Student: The target is a glutaredoxin-like domain (DUF836) from Corynebacterium. What site does our antibody Fv face?

Target: MSTYPVDPAQPANHADRPVTVTLLVRSTCGSCARVREQITPLCVDLHADLDVVDVDGETSLAVEFGDRVPVVLVDDEEVACWEIDDDELVDAVTAARAR

Starting design: VH: QVQLVQSGAEVKKPGSSVKVSCKASGGTFTDYIDHWVRQAPGQGLEWIGRIRPRFAITNYNQKFKGRATITADKSTSTAYMELSSLRSEDTAVYYCARSEKTGAGPLDYWGQGTLVTVSS VL: QIQLTQSPSSLSASVGDRVTITCSASSSINGLYWYQQKPGKAPKAWIYINNKLQSGVPSRFSGSGSGTDYTLTISSLQPEDFATYYCQQYHRKLLTFGGGTKVEIK

Structure prediction before any mutation:
Amino acid sequence: MSTYPVDPAQPANHADRPVTVTLLVRSTCGSCARVREQITPLCVDLHADLDVVDVDGETSLAVEFGDRVPVVLVDDEEVACWEIDDDELVDAVTAARAR
Amino acid sequence: QVQLVQSGAEVKKPGSSVKVSCKASGGTFTDYIDHWVRQAPGQGLEWIGRIRPRFAITNYNQKFKGRATITADKSTSTAYMELSSLRSEDTAVYYCARSEKTGAGPLDYWGQGTLVTVSS
Amino acid sequence: QIQLTQSPSSLSASVGDRVTITCSASSSINGLYWYQQKPGKAPKAWIYINNKLQSGVPSRFSGSGSGTDYTLTISSLQPEDFATYYCQQYHRKLLTFGGGTKVEIK
């Protein structure tokens, strides 16, 4: 529809609580690149930090998440796996920011 | 109650490295971000970097990029900061500090500080 | 990387005085935090997200500001308030401290 809650032309001038979005990926995962490209500009617009984590960097992450990549977390809570709608991410970040 | 206990004071020669440890007790280690901050004698606070230990994600002050290495050992609840190629200007008290797991909020908990002296 | 400039670097004041410390950022920031540090001690978190006091911080302390310009105000200085105050910003996973403002007894 229109731009998401934060217009890119507006300065990043919020006294809001920082929110971290984590994208768990694998180098062998084709859809992980697509989801990364999709959510990166959205995180910029939302003034959310984005961490991209390769699950193969640690065995426990590969066991927990490897079959479900890409996995999207907001403040360490899982929001989606395999794919995510833009509105789902916006809603999750907005909710985390209110906490 | 979260407590941070750092390793003891060190005297180092220029060109060497130092590795300072910070053992956390109380709370869940991976619920926090570990930060390193230094303070030269009579000077202000200078942020070195941080680690998000659940995923081993690090971010550094550009000034220390290439010289500082921050790590964490989840099994011992200990964070480490190693600074290489030491110079006399690196003489400072080095603090570990912790913020909430999302990087939100201030540095709530601080270690006692570790004096590192770099002299010939 | 964002730079913070604190003013003044030091000030002398008497008990009961109103004290204002400023912190200016080189570009707009998401949030500003304030710390109090006494000699020989680690800093303590004091004010977060511009205007919220940490638990136990007296109500004579207040913070305000937005964009690039922020203040910490002590409405009536008390003996225990003589310390050095630091501002700190957080932006895109990076932190920066201001140079500090030392509040001394006159």

Tutor: It faces strands flanked by helices and loops, where a hydrophobic patch, including L24, V53 and L61, lies beside acidic D49, D51 and D76. All structures and outcomes here come from comparing computed predictions, not from measurements. Numbering is sequential along each chain, and antibody residues are marked VH or VL.

Student: What does VL I29→Y do?

Tutor: The modelled interface improves. Isoleucine has no steady target contact, while tyrosine just reaches target H14, too faint a contact to explain the gain. This variant becomes the working design, against which edits are compared.

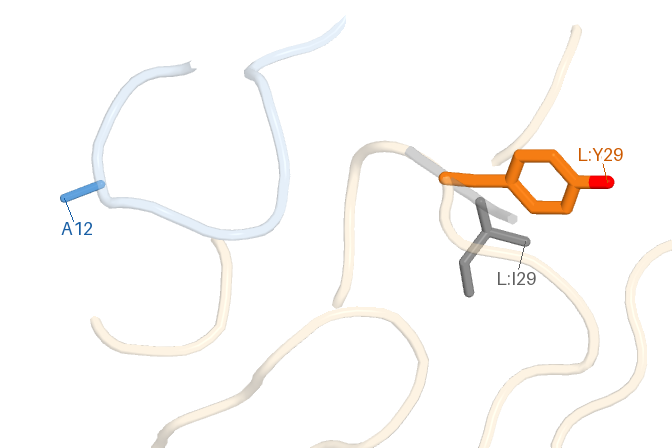
VL I29→Y near target A12, with the old side chain gray, the new one orange and target residues blue. Dashes in these pictures mark polar contacts in a single prediction; the description keeps to bonds found in a majority of the models.

Student: And VH R54→S?

Tutor: Predicted binding is greatly reduced. Arginine brushes target E58, E64, F65, L73 and D76; with serine, the antibody cannot be placed reliably. A long, positive side chain probably suits this acidic neighbourhood.

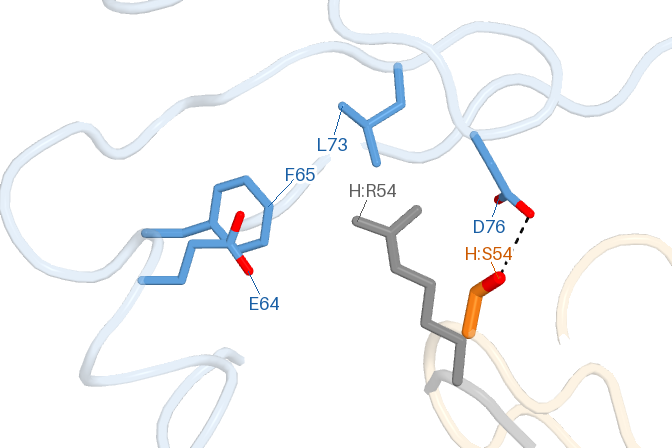
VH R54→S with target E64, F65, L73 and D76.

Student: How does VH T102→Y fare?

Tutor: It is predicted to be tolerated, ranking about the same. Threonine grazes target R17, P18, T20 and D75. Tyrosine packs against R17 and D75, with hydrogen bonds involving backbone at both. The added contacts bring no clear gain, so threonine stays.

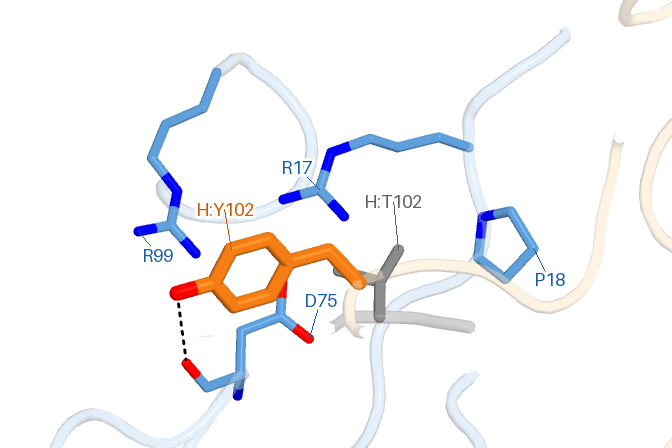
VH T102→Y with target R17, P18, D75 and R99.

Student: What about VH R54→F with VL S28→D and VL Y33→L?

Tutor: That variant ranks far worse and has no dependable pose. Beforehand, VL S28 has no steady contact and VL Y33 only skims target P18. Removing the charge of VH R54 beside the target's acids is a plausible cause, but the edits cannot be separated.

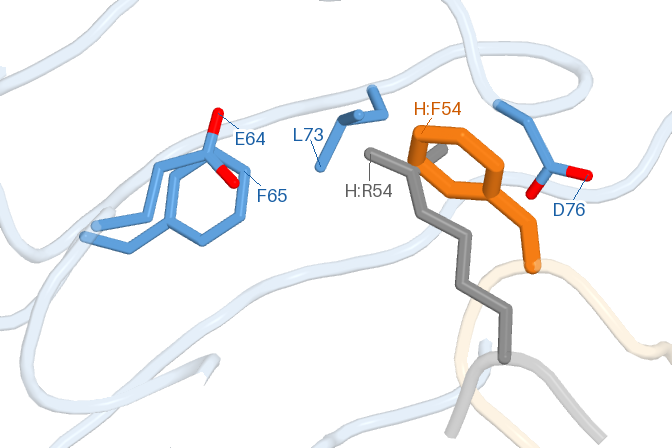
VH R54→F with target E64, F65, L73 and D76.

Student: What happens with VH I57→T?

Tutor: Predicted affinity decreases sharply. Isoleucine rests against target D51 and V53, whereas threonine leaves the docking uncertain. Being smaller and more polar, it probably covers V53 poorly.

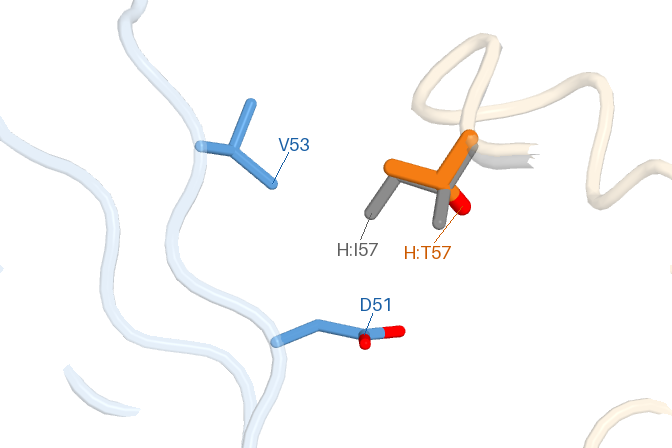
VH I57→T, laid onto the earlier design's pose, with target D51 and V53.

Student: And VL K93→A?

Tutor: It is predicted to be very damaging. Lysine lies against target D49, hydrogen-bonds to the L50 backbone and forms a salt bridge with D51. Alanine has neither the reach nor the charge, which may be why no convincing complex emerges.

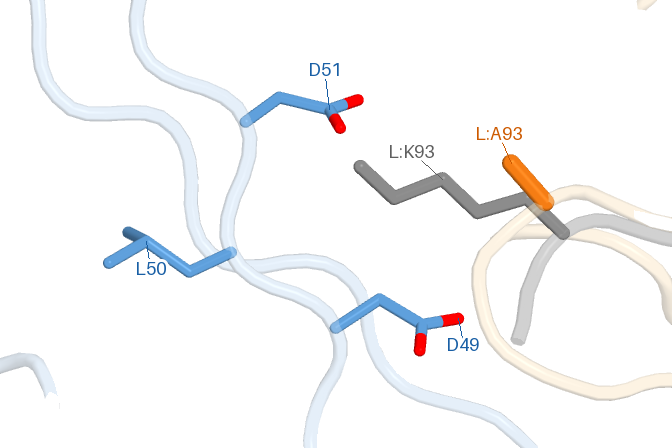
VL K93→A with target D49, L50 and D51.

Student: What do VL G31→Y, VL K52→N and VL R92→N do together?

Tutor: Predicted binding is improved, and all three enter the working design. Where glycine has no steady contact, tyrosine packs against target R17 and P18. VL N52 gains a faint contact with target N13, and VL N92 grazes target D49 as arginine does. The pose shifts, bringing VL Y29 against target H47 and VL I49 against target R17. Aromatic rings suit proline and arginine surfaces, but the credit belongs to the whole set.

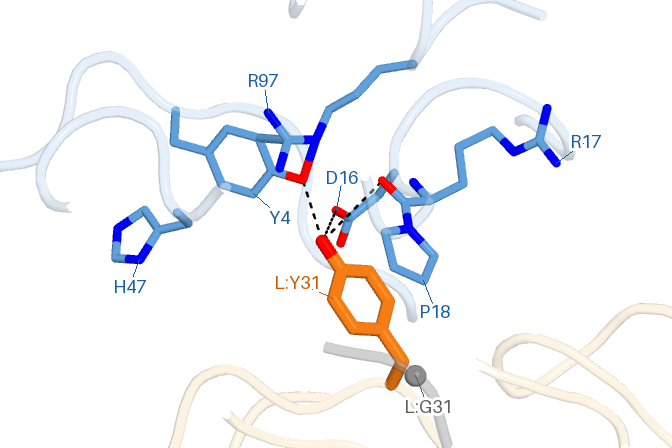
VL G31→Y, with the old binder laid onto the new pose, near target R17, P18 and H47.

Student: How about VH I57→W?

Tutor: The modelled interface deteriorates severely. Isoleucine's packing against target D51 and V53 gives way to an unresolved pose. Tryptophan may be too bulky; taken with threonine, this suggests a need for a medium-sized hydrophobic residue.

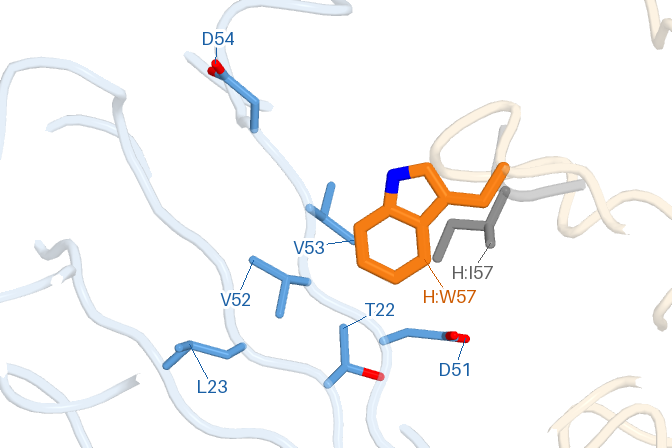
VH I57→W, laid onto the earlier design's pose, near target T22, D51 and V53.

Student: And VH R52→Y, VH R54→K and VL Y31→F?

Tutor: Together they rank far worse, with no trustworthy placement. In the working design, VH R52 hydrogen-bonds to target T22 and forms salt bridges with D51 and D76. VH R54 also pairs with target D76 and bonds to its backbone, while VL Y31 covers target R17 and P18. Disrupting the arginine network is a likely cause, though no edit is isolated.

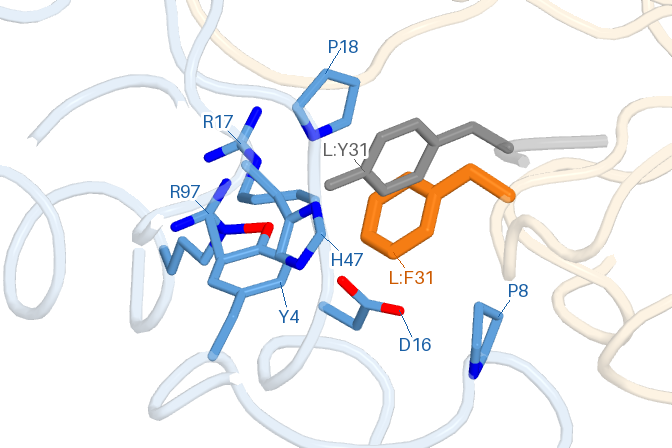
VL Y31→F, laid onto the earlier design's pose, near target R17, P18 and H47.

Student: What does VL Y31→K do?

Tutor: Predicted affinity decreases. The pose moves, and packing against target R17 and P18 becomes packing against D16 and P18. Flexible lysine probably cannot replace the ring's broad face.

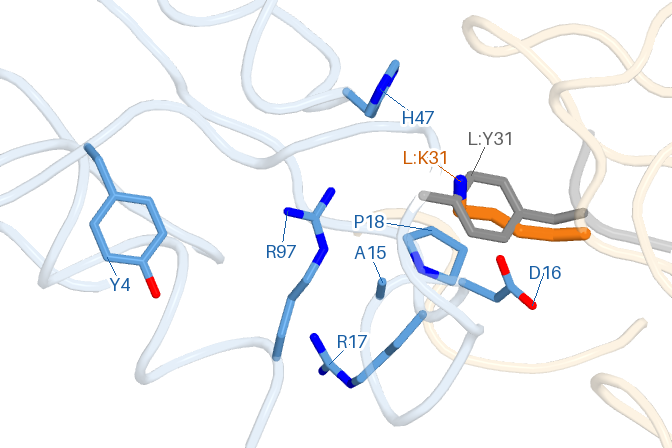
VL Y31→K near target D16, R17 and P18.

Student: What about VL N50→S, VL N52→H and VL Y90→V?

Tutor: Predicted binding is strongly reduced. VL S50 loses a light contact with target Q10, and VL H52 brushes target D7 and Q10 instead of N13. VL V90 loses tyrosine's packing against target P18 and D49, and its hydrogen bond to D49. In the shifted pose, VH F55 leaves target T22 and V53, and VH R54 trades target D76 for E64. Losing the tyrosine may matter most, but that is an inference.

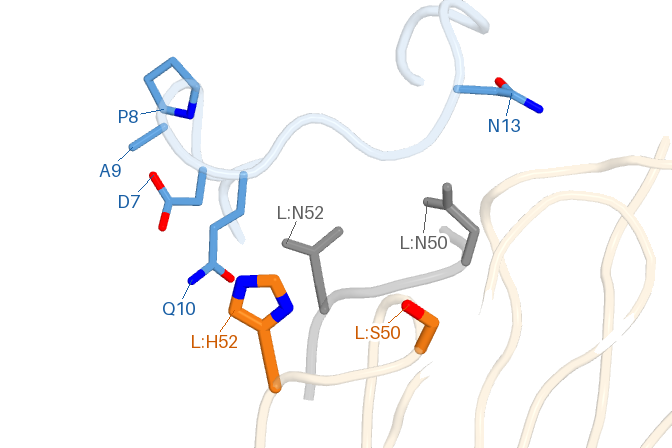
VL N52→H and VL N50→S near target D7, Q10 and N13.

Student: How do VL Y29→I, VL I49→Y and VL K93→S fare?

Tutor: The combination is predicted to be highly damaging. VL I29 loses target H47, and VL Y49 sits against target P18 instead of R17. VL S93 touches target D51 but lacks lysine's salt bridge and backbone bond. As the antibody shifts, VH R54 loses its bridge to target D76, and VH F55 leaves target T22 and L24. This fits a need for the lysine, though the other edits may contribute.

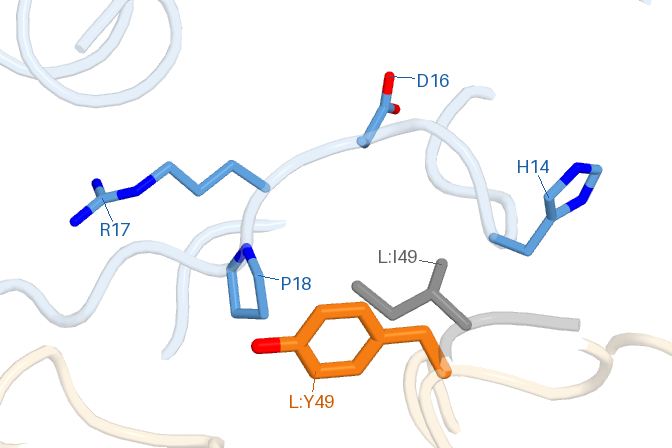
VL I49→Y with target H14, D16, R17 and P18.

Student: And VL Y31→E?

Tutor: It ranks worse. Glutamate keeps target P18 but loses R17. The pose changes, so VL N30 gains a hydrogen bond to target D16 while VL Y29 leaves target H47. Both charges fall short here, which suggests that the ring's shape matters more than charge.

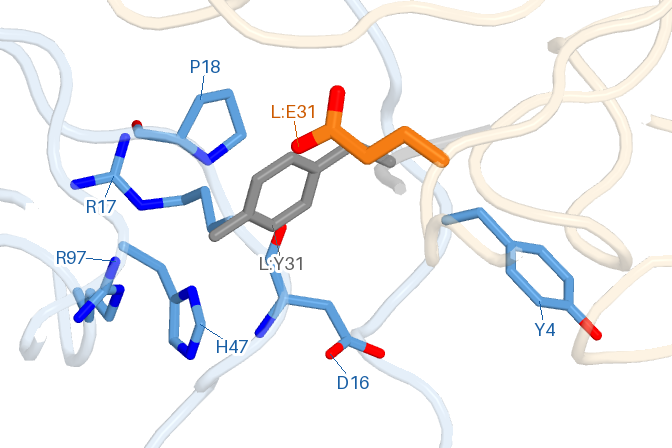
VL Y31→E near target D16, R17, P18 and H47.

Student: What happens with VH A104→G?

Tutor: Predicted affinity increases, and glycine joins the working design. Alanine packs against target P18, whereas glycine hardly reaches it, so the contacts do not explain the gain. Extra room or loop flexibility might.

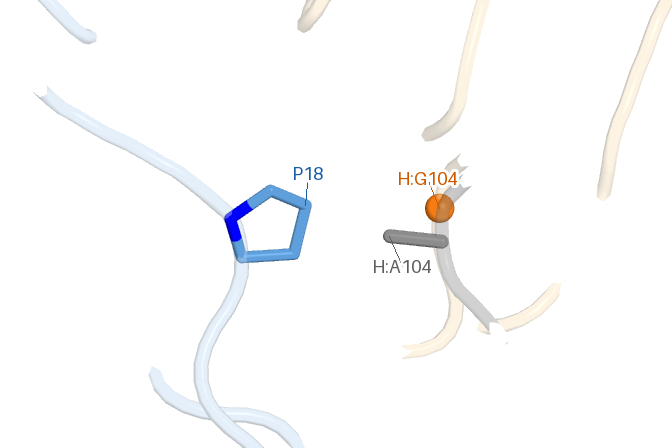
VH A104→G with target P18.

Student: How about VL K93→L?

Tutor: The modelled interface deteriorates. Leucine packs against target D49 and D51 but cannot make lysine's salt bridge to D51 or its bond to the L50 backbone. The pose shifts, and VH F55 slides off target T22, L24 and V53 toward F65. Bulk alone seems insufficient here.

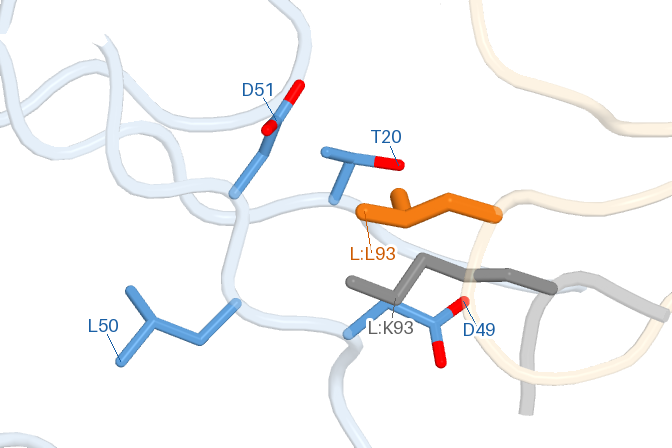
VL K93→L with target T20, D49, L50 and D51.

Student: And VH T102→R?

Tutor: Predicted binding is essentially unchanged, so threonine stays. In place of its light contacts, arginine forms a salt bridge with target D75 and hydrogen bonds to the backbone of target A96 and R99. It also packs against target R17, whose like charge may offset those gains.

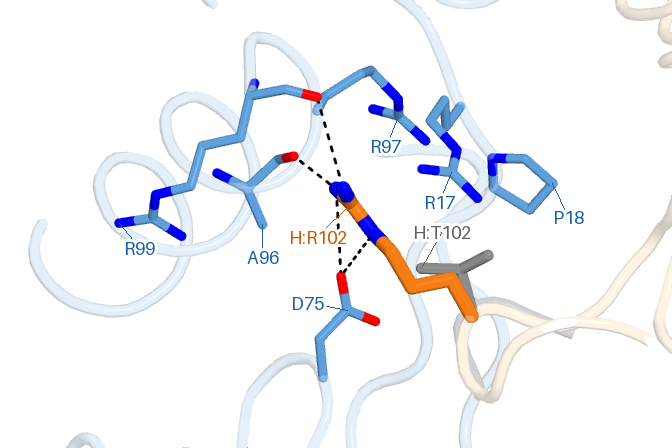
VH T102→R near target R17, D75, A96 and R99.

Student: Which design ranks best overall?

Tutor: The one carrying VL I29→Y, VL G31→Y, VL K52→N, VL R92→N and VH A104→G. It ranks far better than the start, and its interface is confidently predicted.

Final design: VH: QVQLVQSGAEVKKPGSSVKVSCKASGGTFTDYIDHWVRQAPGQGLEWIGRIRPRFAITNYNQKFKGRATITADKSTSTAYMELSSLRSEDTAVYYCARSEKTGGGPLDYWGQGTLVTVSS VL: QIQLTQSPSSLSASVGDRVTITCSASSSYNYLYWYQQKPGKAPKAWIYINNNLQSGVPSRFSGSGSGTDYTLTISSLQPEDFATYYCQQYHNKLLTFGGGTKVEIK

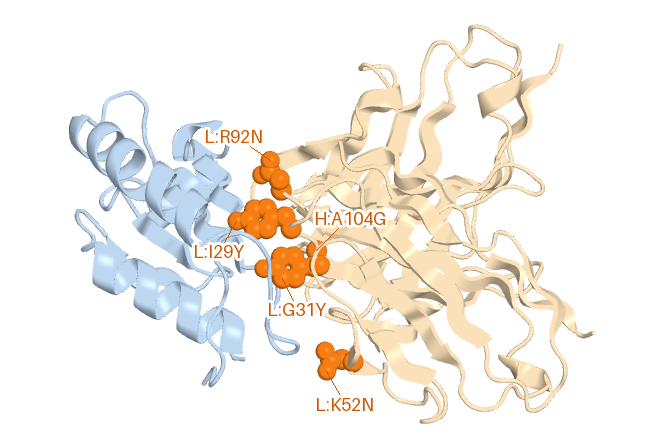
The final complex, with the target pale blue, the binder pale orange and side chains that differ from the start as orange spheres.

Student: So what does this target want from a binder?

Tutor: The predictions favor long, positive side chains against its acids: VH R52 at target D51 and D76, VH R54 at target D76, and VL K93 at target D49 and D51. Beside them, they favor hydrophobic cover, with aromatic VH F55 over target L24, V53, L61 and L73, and medium-sized VH I57 on target V53. The case for VH F55 rests on contacts alone.

Along the target's loops, the favored design uses tyrosines: VL Y29 at target A9, Q10 and H47, VL Y31 at target P11, R17 and P18, and VL Y90 between target P18 and D49. Glycine is preferred to alanine at VH 104, while VH 102 accepts tyrosine or arginine without clear benefit. The predictions argue against removing the positive charges, putting a small polar or very bulky residue at VH 57, or replacing the VL Y31 ring with a charged side chain.